# Side-chain chemistry of an antibody Fv against an Actinomyces DUF6881 protein

The site on this DUF6881 domain-containing protein from Actinomyces posed a mixed chemical problem. Hydrophobic side chains on its strands and helices lay beside charged residues and exposed backbone, so a binder had to cover greasy surface while compensating polar groups for the water they lost. All structures and binding effects described here were computed, and none was measured.

Target sequence: MRYQFVEWLHEFDSEPVAIIQELTDDGWEVRKIEVFPGGSVGLASSRGESGGSALAELSSPDLDAINRSPEFNGVAIGPRLFEALWREASRARPRP

Starting Fv: VH: QVQLQESGPGLVKPSETLSLTCTVSGFSVSGHGLHWVRQAPGKGLEWLGVISRSGITFYNTPFTSRLTISVDTSKNQFSLKLSSVTAADTAVYYCARFHGGALDHWGQGTLVTVSS VL: EIVLTQSPDFQSVTPKEKVTITCRASQSVGDNLHWYQQKPDQSPKLLIKHASTLHSGIPSRFSGSGSGTDFTLTINSLEAEDAATYYCQQTEAIPNTFGQGTKLEIK

This is the structural model for those sequences.
């Protein structure tokens, strides 16, 4: 399992500003947190989805590829940090 | 022009909370990751943590229980609080901006001495 | 946690010489490795980002190379003002980490 935190620089109100992923070693999403402008969240996993978020149907690019685009900033994180963020997001207000 | 400036007490007593503010100009605190880095006298740079532009904080492992980084968008400032300080926390504290993949601008640094 | 080990810790150098400083990462950081210069009593200053990209305003005598785990900072014709401590930093993973530093002094 790999874990990453990706920020997306944009001016849209309807797109996430942070994307936090649990990935298989070859890049398939297992769980995802999307944080939207205003602080609402979307969640996705094999057990369900909320806030309009869904697991990707394509494997995720690696961090080097993500970071070549000037609108993204991605970093690797650990599993304990991901679980803490997942727990916090599960308590947050879902995106309408 | 992009500028960052640390401020706060230069002397803190052991067991108390070290509190610093970084005031920025030339950019918005809401648009960048904002980092704190420290340097003990005669020692190297130590990364403390970051508040991301999305408001999510990440802390270096030894500081997870003692460190709080926060942002005040209305004042264009971000802050560091480090609780339960000891002499080992004596250092120059820097704030820095993350831009273009690296820390491209740093404050001048402020020395904080932990002494009874 | 990714440990960055610099070599050498210290070097006494003569102006006009070529200087090489290395940084080795304990695991791959891709090209997310950056170099900073810190002169005495000053803040760190960004020199090179993403292993090899010279930051704006930095003299062309500075260059960087490497990817993955092995990185090099080169000063092709040292000037007296280059006496400083040099740090590598990785931003591939949280926590971000710095190397222990390499101090250059002028003979």
């Amino acid at each position: 399992m790999r874990y990453q935190f990706v920020e997306w620089l944009h001016e849209f109100d309807s797109e996430p500003v942070a994307i936090i992923q649990e990935l298989t070693d070859d890049g398939w999403e297992v769980r995802k947190i999307e944080v939207f402008p205003g602080g609402s969240v979307g969640l996705a996993s094999s057990r369900g989805e909320s806030g309009g978020s869904a697991l990707a149907e394509l494997s995720s690019p690696d961090l080097d590829a993500i970071n070549r685009s000037p609108e993204f900033n991605g970093v690797a994180i650990g599993p304990r940090l991901f679980e803490a963020l997942w727990r916090e997001a599960s308590r947050a207000r879902p995106r309408p | 022009q992009v500028q960052l400036q640390e401020s706060g007490p230069g002397l803190v007593k052991p067991s108390e909370t070290l509190s610093l503010t970084c005031t920025v100009s030339g950019f918005s605190v809401s648009g960048h990751g904002l980092h704190w880095v420290r340097q003990a006298p005669g020692k190297g740079l130590e990364w403390l943590g970051v508040i991301s532009r999305s408001g999510i904080t990440f802390y270096n492992t030894p500081f997870t229980s003692r460190l709080t980084i926060s942002v005040d968008t209305s004042k264009n400032q971000f802050s560091l609080k480090l609780s339960s300080v000891t002499a080992a926390d004596t250092a120059v504290y820097y704030c820095a901006r993350f831009h273009g993949g690296a820390l491209d601008h740093w404050g001048q640094g402020t020395l904080v001495t932990v002494s009874s | 946690e990714i440990v960055l080990t610099q070599s050498p810790d210290f070097q006494s150098v003569t102006p006009k010489e070529k200087v090489t400083i290395t940084c080795r990462a304990s695991q791959s950081v891709g090209d997310n490795l950056h170099w900073y210069q810190q002169k005495p009593d000053q803040s760190p200053k960004l020199l090179i980002k993403h292993a090899s990209t010279l930051h704006s305003g930095i003299p062309s005598r500075f260059s960087g190379s490497g990817s993955g785990t092995d990185f090099t900072l080169t000063i092709n014709s040292l000037e007296a003002e280059d006496a400083a401590t040099y740090y590598c930093q990785q931003t591939e993973a949280i926590p971000n980490t710095f190397g222990q530093g390499t101090k250059l002094e002028i003979k």

Binder residues carry the prefix VH or VL, and the others belong to the target. Numbering runs sequentially along each chain and follows no antibody scheme. Each variant was made from the running best, initially the starting Fv, and compared with it.

## 1. VH R53P

With VH R53P in place, predicted binding fell sharply. In CDR-H2, the arginine had rested against target E7 and L9 and hydrogen-bonded to E7 through its backbone. The variant could not be placed reliably on the target. Proline lacks an amide hydrogen and restricts the backbone, either of which might have disturbed this loop.

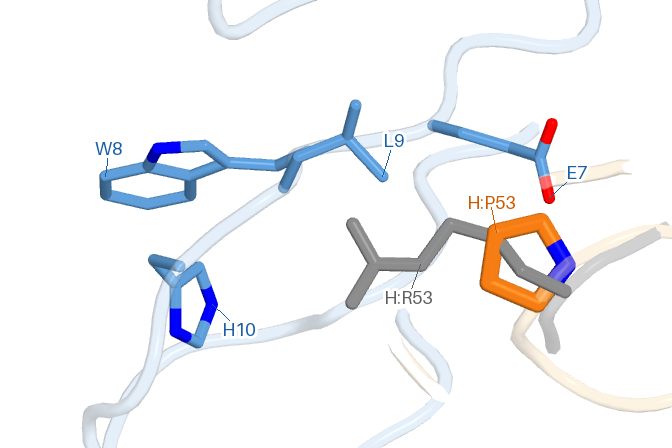
VH R53P beside target E7, W8, L9 and H10, with the old side chain in gray, the new one in orange and target residues in blue. The close-ups each come from a single predicted structure, whose polar contacts are dashed; the text goes by what most predictions agree on, which may be fewer bonds.

## 2. VH S54E

The model's output for VH S54E was severely impaired binding. This CDR-H2 serine had hydrogen-bonded to target E7 through both backbone and side chain. No dependable structure emerged for the variant, but replacing a hydroxyl with a carboxylate next to E7 plausibly turned attraction into repulsion.

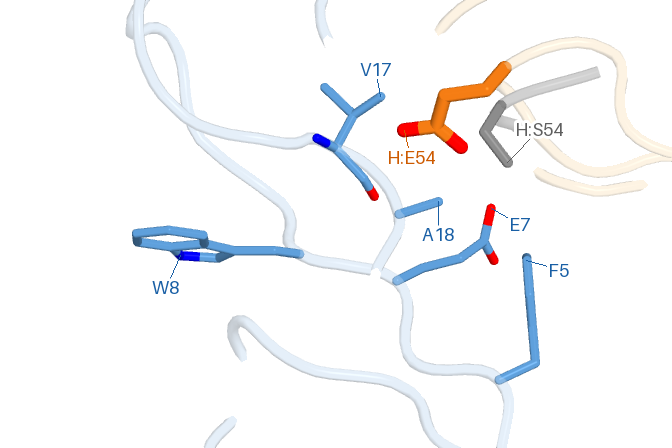
VH S54E, laid onto the earlier design's pose, near target F5, E7, V17 and A18.

## 3. VH R53K

What VH R53K did to computed binding was weaken it greatly. Lysine kept the positive charge but lacked the flat guanidinium group of the arginine that had lain against target E7 and L9. The variant's binding geometry was uncertain, so contacts could not explain so large a loss.

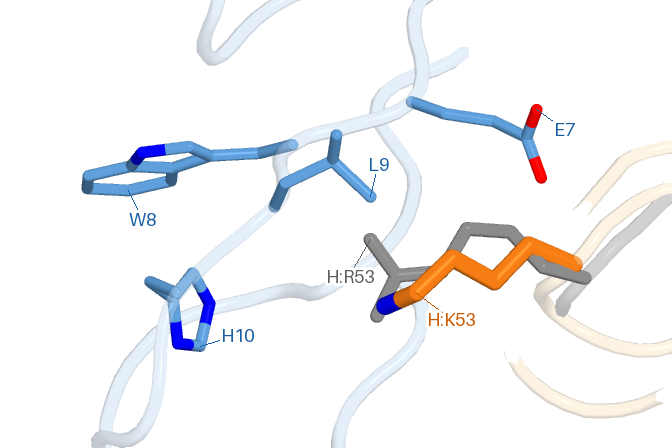
VH R53K beside target E7, W8, L9 and H10.

## 4. VH G101K

The VH G101K variant's predicted affinity was far higher, and it became the running best. Glycine at this CDR-H3 position had made no lasting contact. Lysine hydrogen-bonded to the backbone of target N67, S69 and F72, and also to N73. Backbone carbonyls where a helix gives way to a loop often lack partners, and an ammonium group on a long side chain probably suited them well.

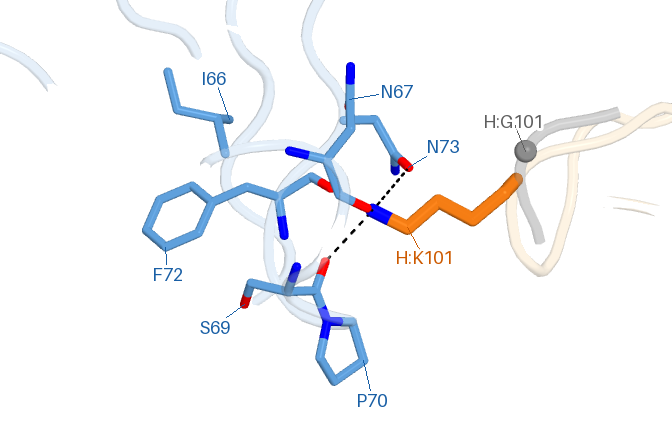
VH G101K among target N67, S69, F72 and N73.

## 5. VH K101V

VH K101V was predicted to render the Fv a much less potent binder. The lysine's hydrogen bonds disappeared, and valine, short and without a side-chain donor, found no stable contact in their place. A new hydrogen bond from VH S52 to target E7 evidently did not compensate, and the lysine stayed.

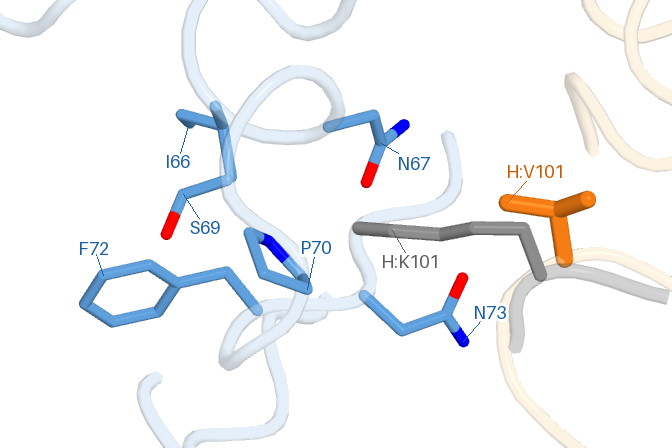
VH K101V near target N67, S69, F72 and N73.

## 6. VL E92Y

With VL E92Y in place, modelled binding rose steeply, and the mutation was carried forward. The CDR-L3 glutamate had sat close to the like charge of target D64. Tyrosine kept the backbone hydrogen bond with A76 and settled against L63 and A76, while VL N32 gained hydrogen bonds to D64 and N67. Both charge relief and added packing probably contributed.

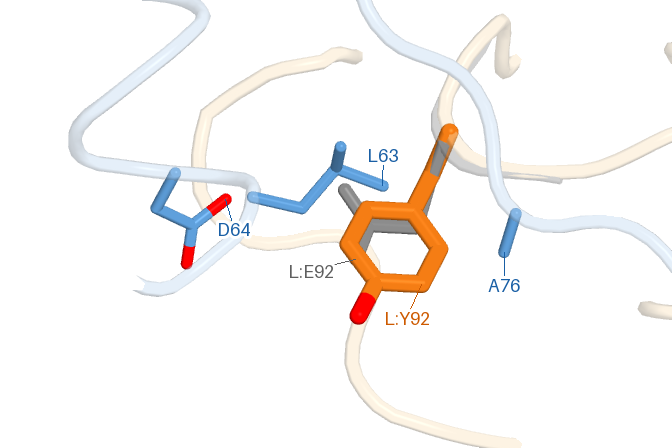
VL E92Y beside target L63, D64 and A76.

## 7. VL D31S

For VL D31S, the model returned essentially unaltered binding, and the mutation was not kept. The CDR-L1 aspartate had only grazed target D64 and R68, and serine merely brushed D64, suggesting a peripheral position. Elsewhere, VH R53 gained contact with E7 while VH S54 lost its backbone hydrogen bond to it.

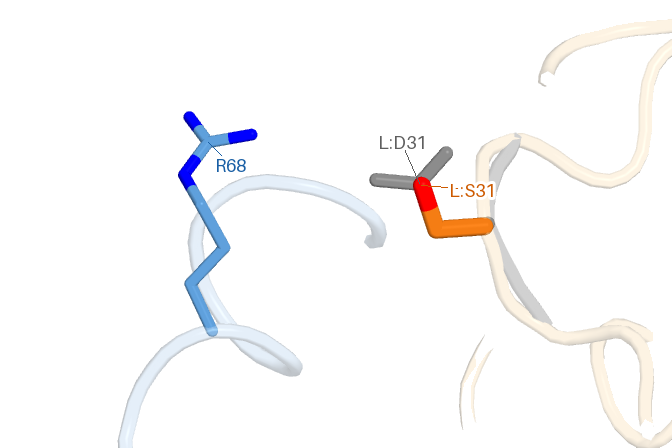
VL D31S near target R68.

## 8. VL A93S

VL A93S left predicted binding about as it was. In CDR-L3, alanine had skimmed target V75 and A76, whereas serine sat more closely against A76. Its hydroxyl gained no hydrogen bond to the target, which may be why the swap mattered little. Alanine was retained.

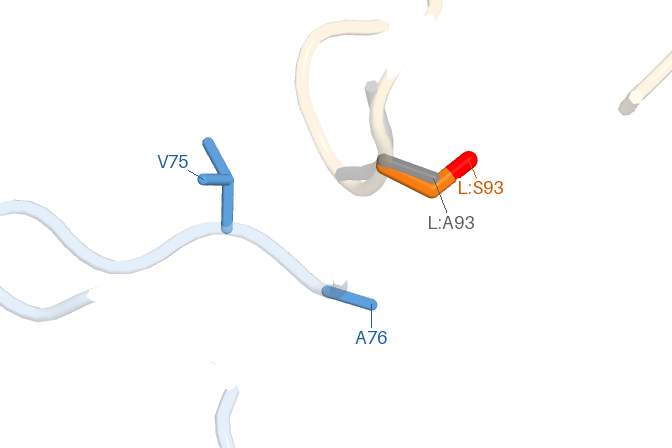
VL A93S beside target V75 and A76.

## 9. VH S54W

The VH S54W variant's computed affinity was lower than that of the running best. Tryptophan reached target V17, and VL D31 gained a salt bridge with R68, but VH positions 53 and 54 both lost their backbone hydrogen bonds to E7. Together with the glutamate result, this suggested that the loop needed a small residue here to approach E7.

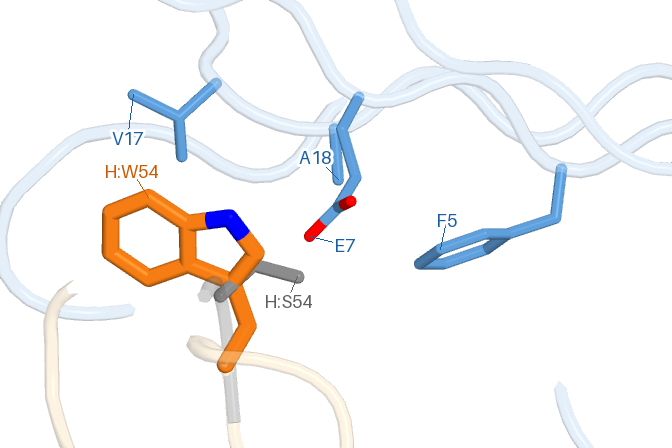
VH S54W near target F5, E7, V17 and A18.

## 10. VH R53S, VH F58M and VL Y92K

Together, VH R53S, VH F58M and VL Y92K were predicted to leave the Fv about equally potent, and they were not adopted. VH S53 hydrogen-bonded to target E7 through backbone and side chain, but gave up the arginine's contacts in the running best: packing with L9, a hydrogen bond to the H10 backbone and a salt bridge with E11. VH M58, in CDR-H2, covered F5 and L81 as phenylalanine had. VL K92 traded packing against A76 for a salt bridge with D64.

Nearby, VH I56 reached L85, and VH S54 lost its backbone bond to E7. Gains and losses may have cancelled, but in this setting VH R53 was replaceable.

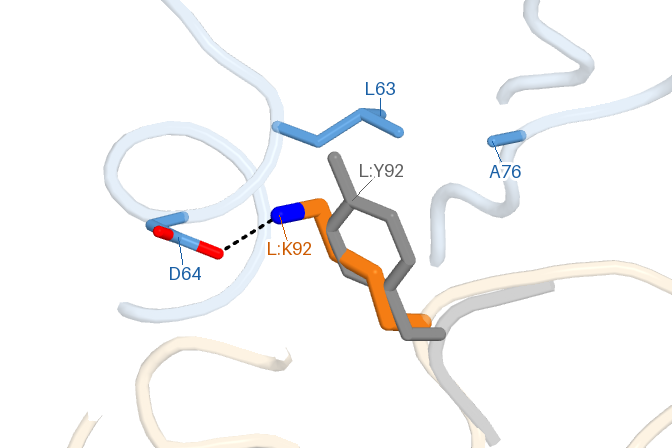
VL Y92K beside target L63, D64 and A76.

## 11. VH I56M

With VH I56M in place, predicted binding fell. The CDR-H2 isoleucine had touched target F5; methionine touched both F5 and L85, and VH S52 and VH S54 gained hydrogen bonds to E7. These contacts did not explain the decline, although ordering a flexible methionine may have carried a cost.

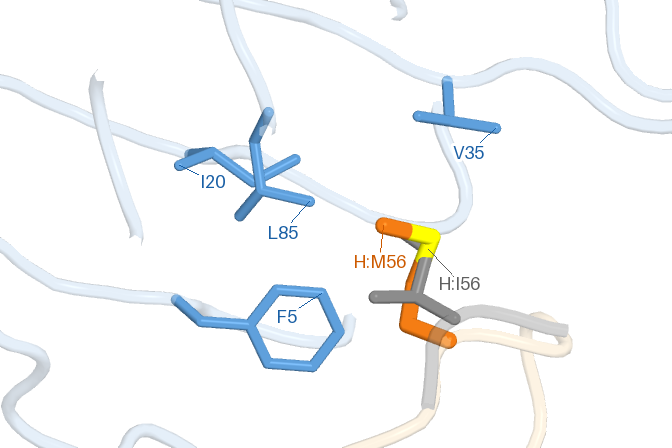
VH I56M facing target F5, I20, V35 and L85.

## 12. VH F58Y, VH K101Q and VL A93F

Modelling VH F58Y, VH K101Q and VL A93F together gave badly impaired binding and no trustworthy pose. Losing the lysine's hydrogen bonds around target N67 to N73 was a likely cause, given the valine result. The added hydroxyl near F5 and L81 or the added bulk near V75 and A76 could also have hurt, and the effects could not be separated.

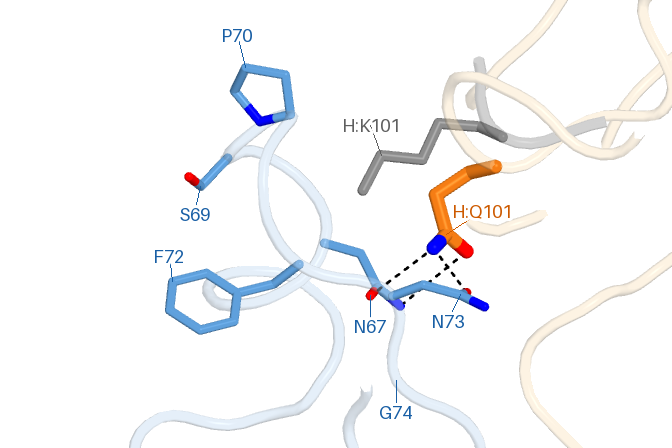
VH K101Q near target N67, S69, F72 and N73.

## 13. VH I56R

What VH I56R did to modelled binding was weaken it drastically. Arginine kept the contact with target F5, reached L85 and formed a salt bridge with E88. That pairing presumably could not repay the cost of drawing a charged group out of water beside a hydrophobic patch.

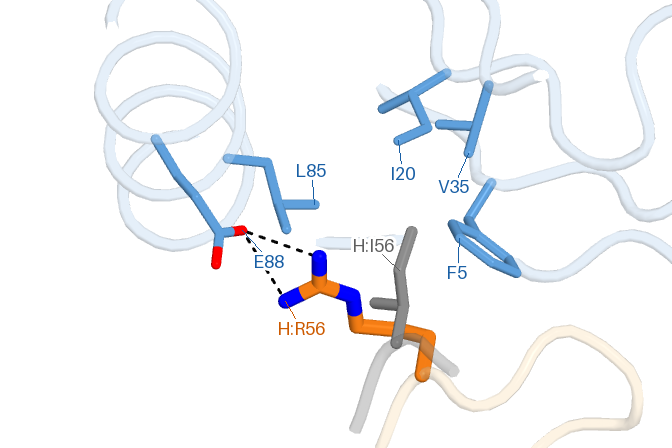
VH I56R with target F5, I20, V35, L85 and E88.

## 14. VH R53Q, VL N32P and VL Y92K

The variant combining VH R53Q, VL N32P and VL Y92K had lower predicted affinity than the running best. VH Q53 retained only the backbone hydrogen bond to target E7. In CDR-L1, VL P32 lost the asparagine's hydrogen bonds to D64 and N67, while VL K92 again paired with D64 at the expense of packing against A76. No single mutation could be blamed.

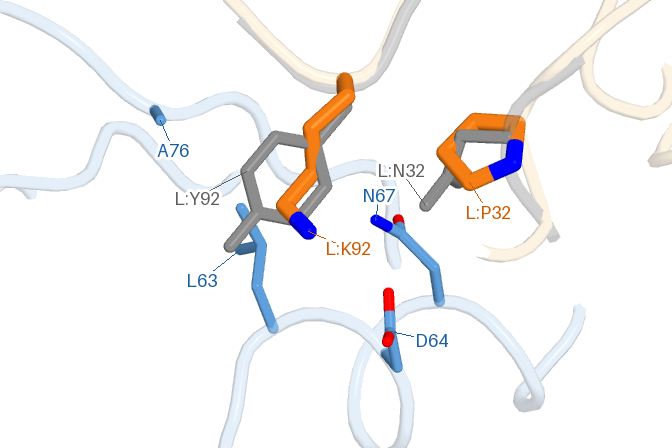
VL Y92K and VL N32P near target L63, D64, N67 and A76.

## 15. VH S52T, VH I56F and VL N32S

VH S52T, VH I56F and VL N32S were predicted to make the Fv a more potent binder, and all were carried forward. In CDR-H2, VH T52 stayed against target F5 and added a hydrogen bond to E7, and VH S54 also gained one to E7. VH F56 extended beyond F5 to I20, V35 and L85. VL S32 lost the hydrogen bonds to D64 and N67 and scarcely reached N67. A rigid ring covering the hydrophobic patch was a plausible source of the gain, but no variant isolated it.

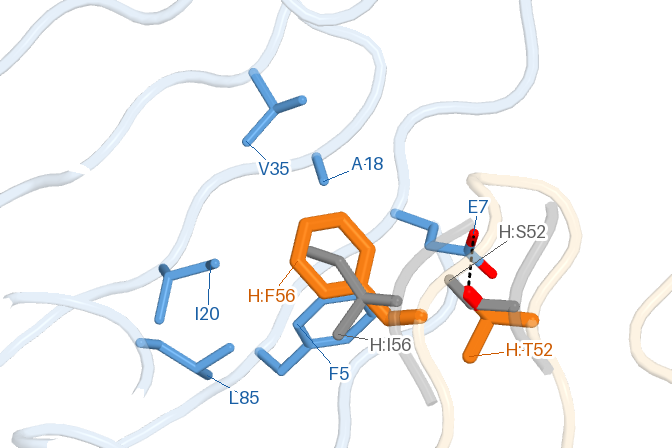
VH I56F and VH S52T with target F5, E7, I20, V35 and L85.

## 16. VH F58Y

With VH F58Y in place, computed binding dropped, so phenylalanine stayed. Both rings lay against target F5 and L81, and VL A93 gained contact with A76, so no lost contact accounted for the result. The hydroxyl may have been poorly accommodated in these nonpolar surroundings.

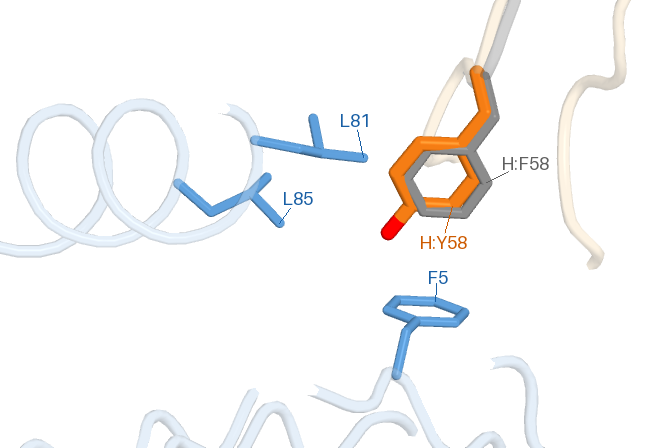
VH F58Y beside target F5, L81 and L85.

## The final design

Variant 15 was the best overall, with predicted binding far stronger than that of the starting Fv and a confidently modelled interface. It carried VH S52T, VH I56F, VH G101K, VL N32S and VL E92Y.

Final Fv: VH: QVQLQESGPGLVKPSETLSLTCTVSGFSVSGHGLHWVRQAPGKGLEWLGVITRSGFTFYNTPFTSRLTISVDTSKNQFSLKLSSVTAADTAVYYCARFHGKALDHWGQGTLVTVSS VL: EIVLTQSPDFQSVTPKEKVTITCRASQSVGDSLHWYQQKPDQSPKLLIKHASTLHSGIPSRFSGSGSGTDFTLTINSLEAEDAATYYCQQTYAIPNTFGQGTKLEIK

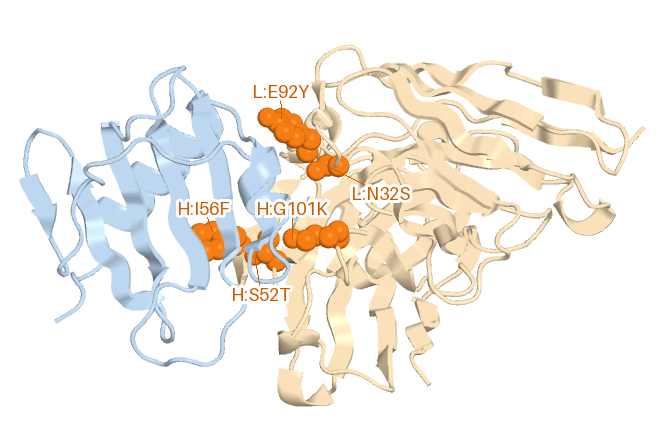
The whole final complex, with the target in pale blue, the binder in pale orange and side chains that differ from the start as orange spheres.

## What this target wants from a binder

The predictions most clearly favored lysine at VH 101, donating hydrogen bonds to target N73 and the backbone of N67, S69 and F72, and tyrosine in place of an acid at VL 92, beside L63 and D64. They also favored phenylalanines at VH 56 and VH 58 over the hydrophobic surface around F5, and small hydroxyl residues at VH 52 and VH 54 next to E7, although VH F56 and VH T52 were only tested in combination. Arginine was the safest choice at VH 53. VH F98 against N73 and VL I94 along V75 to I77 completed the interface and were never varied.

The predictions disfavored proline or lysine at VH 53, an acidic or bulky residue at VH 54, methionine or arginine at VH 56, tyrosine at VH 58, and giving up the lysine at VH 101.